Interviewer: The target is an HTH marR-type domain-containing protein, with this sequence: MRFFRPHLAEHGLTEQQWRVIRLLHQHGELESGQLAPLACILPPSLCGVLARLEEAGLVCRRRDARDQRRSLVSLAAAGLACFESMRGQMEENYRLLEQRLGEDKVVLLHTLLHELKGLRP

The starting minibinder is: QSPVFNQLKELLREMAEEIAKDPEGPILGQVVIDILFDAPSSLKKDGNSEGASIARRAFNAFIRLLQ

A model of the two together, with the target as the first chain:
Amino acid sequence: MRFFRPHLAEHGLTEQQWRVIRLLHQHGELESGQLAPLACILPPSLCGVLARLEEAGLVCRRRDARDQRRSLVSLAAAGLACFESMRGQMEENYRLLEQRLGEDKVVLLHTLLHELKGLRP
Amino acid sequence: QSPVFNQLKELLREMAEEIAKDPEGPILGQVVIDILFDAPSSLKKDGNSEGASIARRAFNAFIRLLQ
């Protein structure tokens, strides 16, 4: 089964592009070096992902005032609008997951992920 | 090694099997991916490196199960 999803295709997004949009929505502006490990994307691949997102007007890049060799990435207004337009579909899809796999599995998934918060180095 | 990771791995295997049979599988898979993706970033920001590592491994394992 492919990771590419029909609703992502309707918005012209790959799954990796979607990870970047969600990450920027969650964290705000991030240095590009921080993005790669957080998004689970190899640095050469991230370069292309960001270029396409910028070309589409979904992200903005600026140089770091302290170190002009570093770039900072943030969600553009169109990127935020893209995220918000997908939010309603995401909520509907979450309900579909509960219907098809059962609420108990979804609850268990969240419970197990919550238990990770109790683990410490 | 972690009991939580073993439980996550088993649950994700079960979910992937059900998703593979479902005509809406691509949608269902993406929802699970989204849930798993959010966990590592939150845990690392809170300084919980062990939890973040486990969540990242679960994310990568699930993506492989869907391929």

Designer: Every structure and effect here is a prediction, and none rests on a binding measurement.

Interviewer: What happens with Gln30 to Lys and Val32 to Phe, in the binder's second helix?

Designer: The design ranks far worse than the start, which stays. Gln30 lay against target Arg5 and Val32 against target Leu97; now the binder has no reliable placement. Lysine might repel the arginine, or phenylalanine might be too bulky.

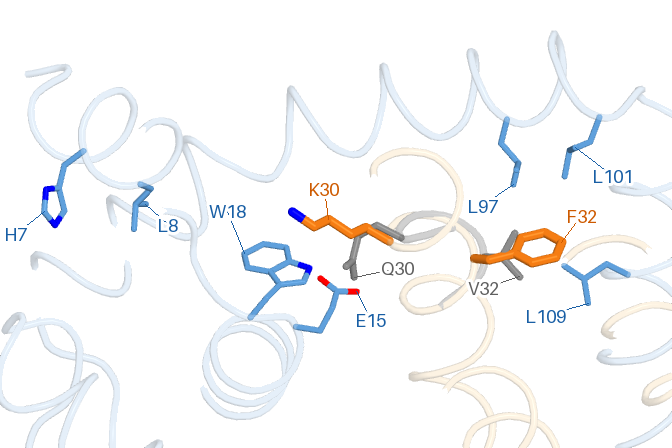
Gln30 to Lys and Val32 to Phe near target Glu15, Trp18 and Leu97, with old side chains gray, new ones orange and target residues blue. Dashes in these pictures mark polar contacts in a single prediction; the text counts only contacts that most of the models share.

Interviewer: And Leu28 to Lys in that helix, with Gln67 to Arg at the tail?

Designer: The predicted effect is negative, so both are dropped. Lys28 still meets target Leu96, Leu97 and Arg100, but a positive charge probably suits those neighbors poorly. Arg67 loses a faint touch on target Met1, and binder Val4 and Ile19 lose packing.

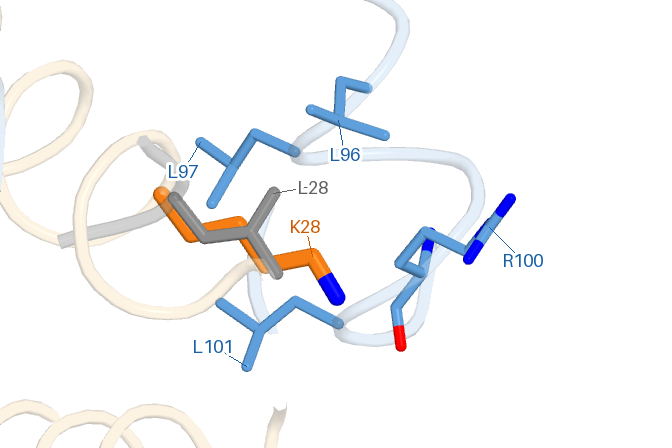
Leu28 to Lys beside target Leu96, Leu97 and Arg100.

Interviewer: What about Ser2 to Leu at the other end, with Glu18 to Gln in the first helix?

Designer: The ranking hardly moves, and neither is kept. Position 2 gives up a marginal contact with target Leu119. Gln18 stays against target Leu101 and Lys105 but loses the salt bridge to that lysine, which seems dispensable.

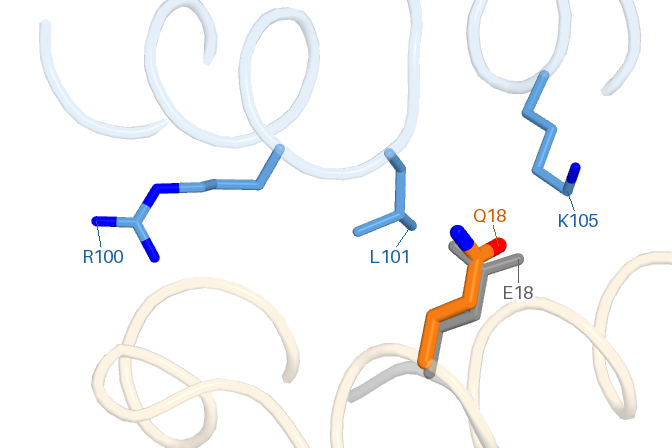
Glu18 to Gln beside target Leu101 and Lys105.

Interviewer: Ile35 to Gln and Ile63 to Gln, in the second and third helices?

Designer: Predicted binding is about the same, so the start remains. Ile35 rested on target Tyr94, Leu109 and His110, while glutamine keeps only Tyr94, suggesting that hydrophobic bulk is optional here. Position 63, previously free of stable contacts, now grazes target Glu15 and Arg19.

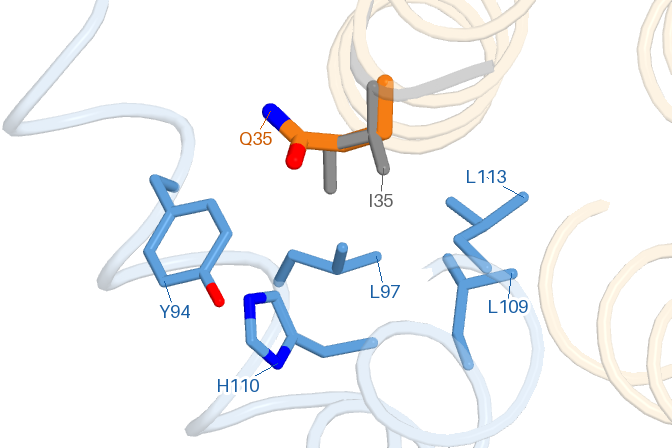
Ile35 to Gln near target Tyr94, Leu109 and His110.

Interviewer: How about Glu14 to Ile in the first helix, with Glu24 to Arg in the following loop?

Designer: The design ranks level with the start and is set aside. Ile14 sits more firmly against target Lys105, and position 24 still touches target Leu96. New binder contacts with target Met1 may offset losses at target Arg100 and Arg22.

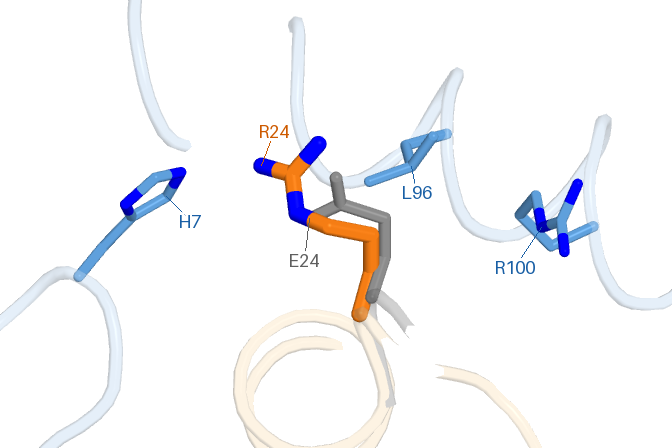
Glu24 to Arg near target Leu96 and Arg100.

Interviewer: And Ile19 to Arg in the first helix, with Arg56 to His in the third?

Designer: The modelled interface deteriorates sharply, and both are discarded. Ile19 covered target Leu101 and Arg56 met target Cys40, but no dependable binding arrangement emerges now. A charge against that leucine is a plausible cause, though the mutations are not separated.

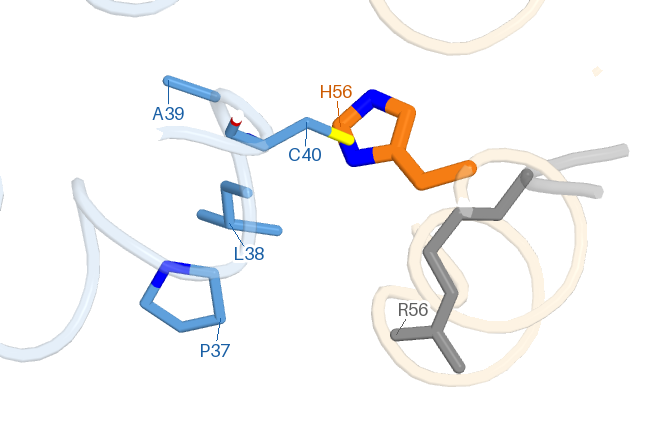
Arg56 to His near target Pro37 and Cys40, with the variant overlaid on the earlier design's pose.

Interviewer: What do Leu36 to Lys in the second helix and Phe59 to Gln in the third do?

Designer: They are predicted to impair binding severely, so the start stands. Leu36 packed against target Leu113, and Phe59 against target Arg19 and Cys40. With both made polar, the binder's position is uncertain, perhaps because too much nonpolar contact is gone.

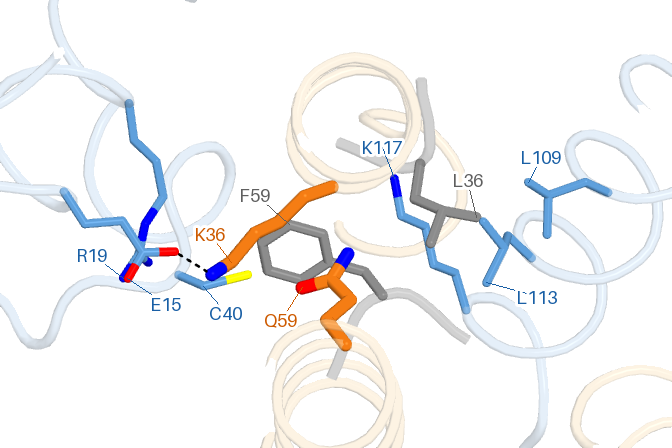
Leu36 to Lys and Phe59 to Gln near target Leu113, Arg19 and Cys40.

Interviewer: And Phe59 to Arg, with Pro26 to Glu early in the second helix?

Designer: The predicted effect is neutral, and neither carries forward. Arg59 only brushes target Cys40, Glu26 only brushes target Phe4, and binder Glu24 gains a salt bridge to target Arg100. The ring at 59 seems replaceable, which casts suspicion on Lys36 in the previous design.

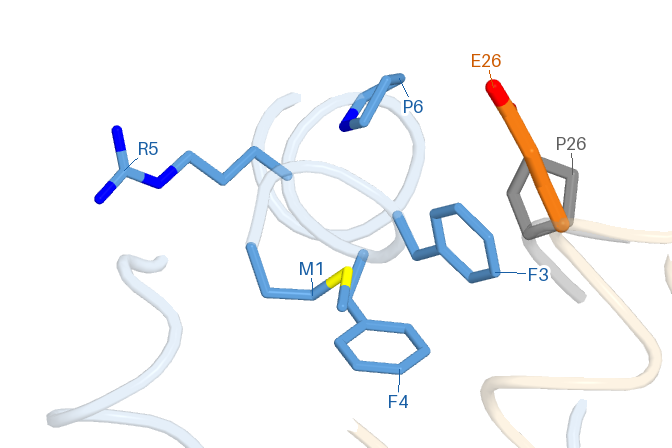
Pro26 to Glu near target Phe4, Arg5 and Pro6.

Interviewer: What about Glu18 to Gln again, with Ile33 to Asn in the second helix?

Designer: It ranks much like the start, which is retained. The salt bridge to target Lys105 disappears again. Asn33 turns a glancing contact with target Glu15 into a hydrogen bond, without net benefit.

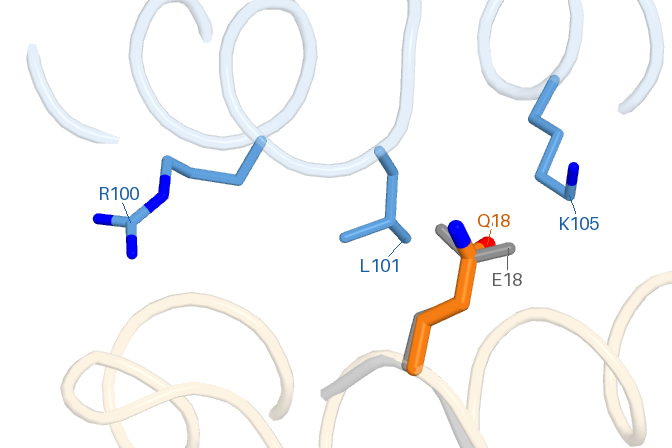
Glu18 to Gln near target Arg100, Leu101 and Lys105.

Interviewer: Lys45 to Met, late in the second helix, with Arg56 to Asp?

Designer: This ranks better and becomes the best design so far. Lys45 scarcely reached target His27, whereas methionine settles against His27 and Leu38, plausibly because an uncharged, flexible chain fits that surface. Asp56 leaves target Cys40, and binder Phe59 loses its contacts too. Either mutation could drive the gain.

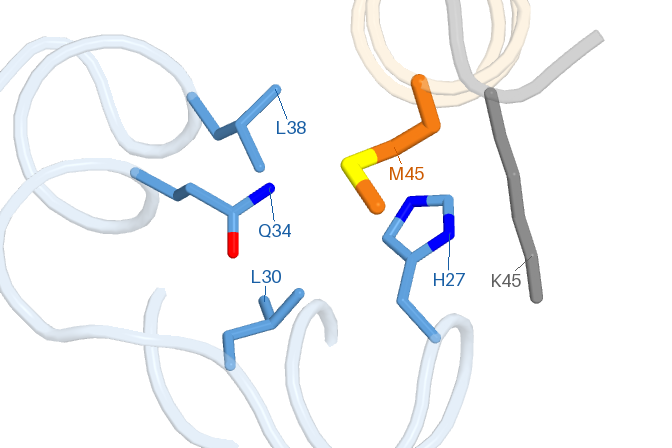
Lys45 to Met beside target His27, Leu30 and Leu38.

Interviewer: From there, what about Glu24 to Met and Leu28 to Phe?

Designer: The predicted effect is strongly negative, and both are dropped. Glu24 touched target Leu96, and Leu28 nestled among target Leu96, Leu97 and Arg100; the new complex cannot be modelled with confidence. Since position 24 accepted arginine, crowding by the ring at 28 is the likelier explanation.

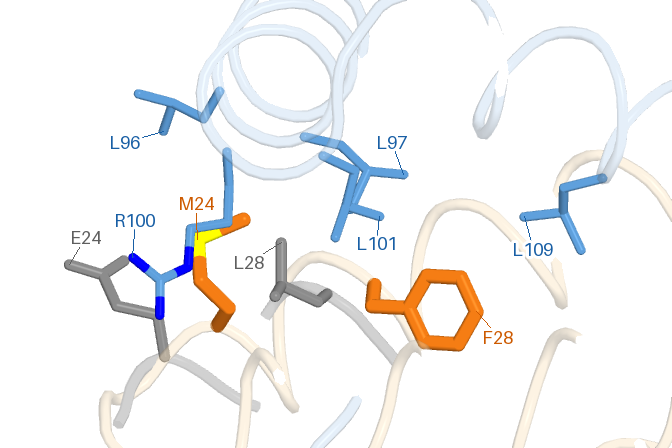
Leu28 to Phe and Glu24 to Met near target Leu96, Leu97 and Arg100.

Interviewer: And Phe37 to Gln with Pro40 to Val, both in the second helix?

Designer: The modelled interface improves, making this the best design so far. Phe37 lay on target Arg19, Leu23 and Ala39. Glutamine gives up Leu23 but hydrogen-bonds to target Arg22 and the backbone of Arg19, which a phenyl ring cannot do. Val40 reaches target Cys40, where proline had no lasting contact, and binder Ser41 and Lys44 engage target Leu38 and Pro37. The credit belongs to the pair.

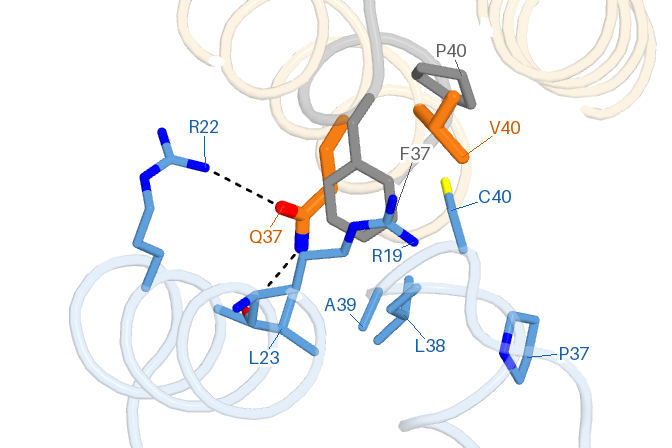
Phe37 to Gln and Pro40 to Val near target Arg19, Arg22 and Cys40.

Interviewer: What of Val4 to Leu in the first helix, with Glu24 to Asp?

Designer: Predicted binding is essentially unchanged, so neither is adopted. Position 4 trades target Leu112 for Glu115 and Leu119 while holding Leu116. Asp24 preserves the salt bridge to target Arg100, though binder Gln37 loses its bond to target Arg22.

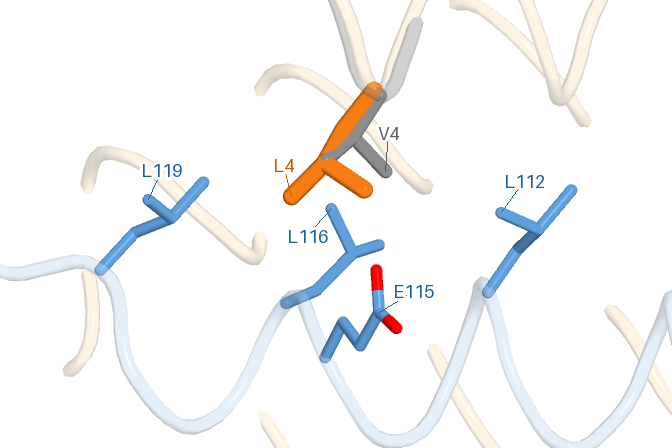
Val4 to Leu near target Leu112, Glu115, Leu116 and Leu119.

Interviewer: And Ile35 to Arg, with Glu50 to Val in the third helix?

Designer: They are predicted to improve binding, and this is now the best design so far. Val50 adds target Pro121 to the existing contact with Leu119, a nonpolar pair that may prefer valine to glutamate. Arg35 abandons isoleucine's packing and merely skims target Tyr94 and Leu113, so the contacts don't show how it would help.

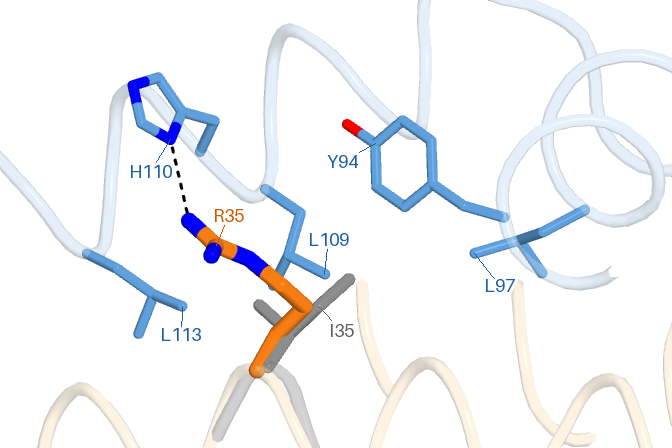
Ile35 to Arg near target Tyr94, Leu109 and Leu113.

Interviewer: How does Leu11 to Phe in the first helix fare, with Glu24 to Gln?

Designer: It ranks alongside the best design so far, without replacing it. Phe11 keeps target Lys105, Leu108 and Leu109 and adds Leu112, but binder Val4 and Glu18 each lose some packing. Gln24 substitutes a hydrogen bond for the salt bridge to target Arg100.

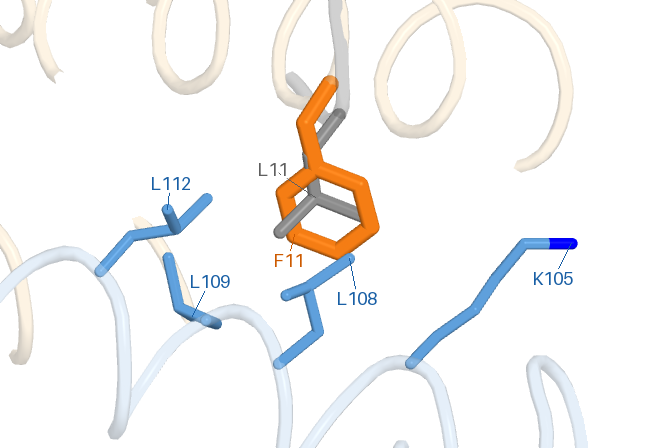
Leu11 to Phe beside target Leu108, Leu109 and Leu112.

Interviewer: And Leu11 to Ile, with Asp56 back to Arg?

Designer: That design ranks worse, so both are left behind. Ile11 loses target Leu109, perhaps because it branches closer to the backbone. Arg56 only grazes target Pro37 and Cys40, and the binder's salt bridges to target Lys105 and Arg100 vanish. Either mutation may be responsible.

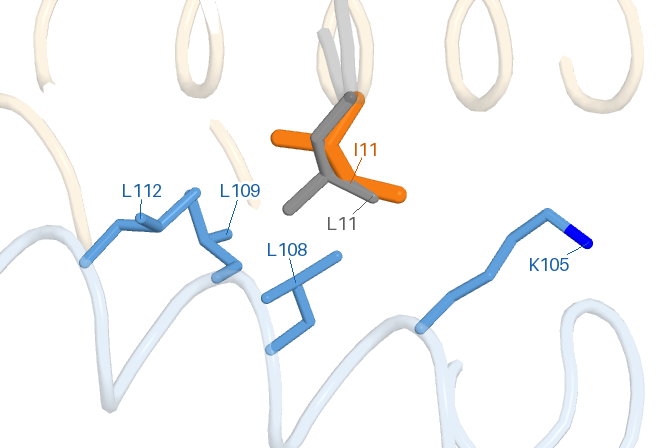
Leu11 to Ile beside target Lys105, Leu108 and Leu109.

Interviewer: What about Arg35 to Gln, with Ala55 to Leu in the third helix?

Designer: The modelled interface deteriorates greatly, and neither stays. Gln35 rests on target Tyr94 and His110, and Leu55 presses on target Leu113 and Leu116, where alanine hardly reached. Yet binder Val4, Leu8 and Met15 all lose contacts. Glutamine at 35 was tolerated earlier, so the larger residue at 55 may be displacing the first helix.

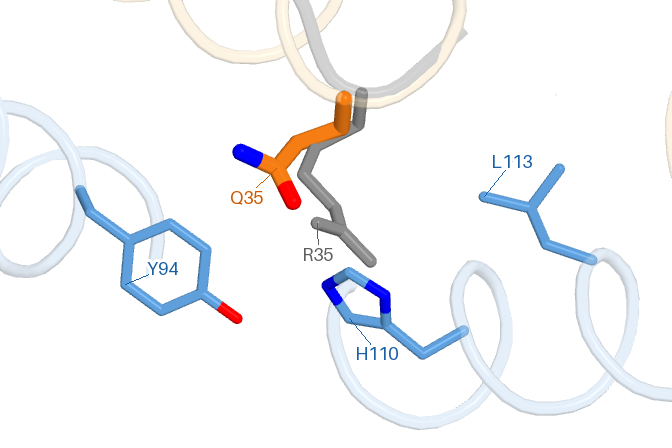
Arg35 to Gln near target Tyr94, His110 and Leu113.

Interviewer: Which design is best overall?

Designer: The one combining Lys45 to Met, Arg56 to Asp, Phe37 to Gln, Pro40 to Val, Ile35 to Arg and Glu50 to Val. It ranks far better than the start, with a confidently predicted interface: QSPVFNQLKELLREMAEEIAKDPEGPILGQVVIDRLQDAVSSLKMDGNSVGASIADRAFNAFIRLLQ

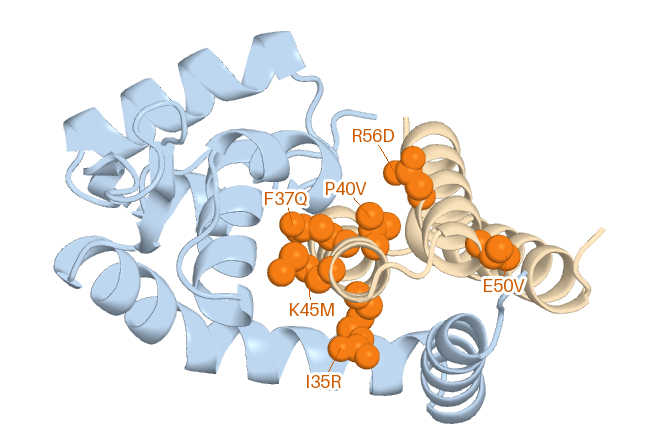
The whole final complex, with the target pale blue, the binder pale orange and side chains that differ from the start as orange spheres.

Interviewer: So what does this target want from a binder?

Designer: The predictions favor nonpolar side chains along the target's leucines from Leu96 to Leu116, supplied by binder positions 4, 8, 11, 15, 19, 28, 31, 32, 36, 43 and 54. They also favor Met45 against target His27 and Leu38, with valines at 40 and 50. Target Arg22 suits polar partners, here binder Asp34, Gln37 and Asp38, while the charges at 18 and 24 appear optional.

The things to avoid, judging from paired mutations, are positive charges at binder positions 19, 28 and 36, aromatic rings at 28 and 32, and extra bulk at 55.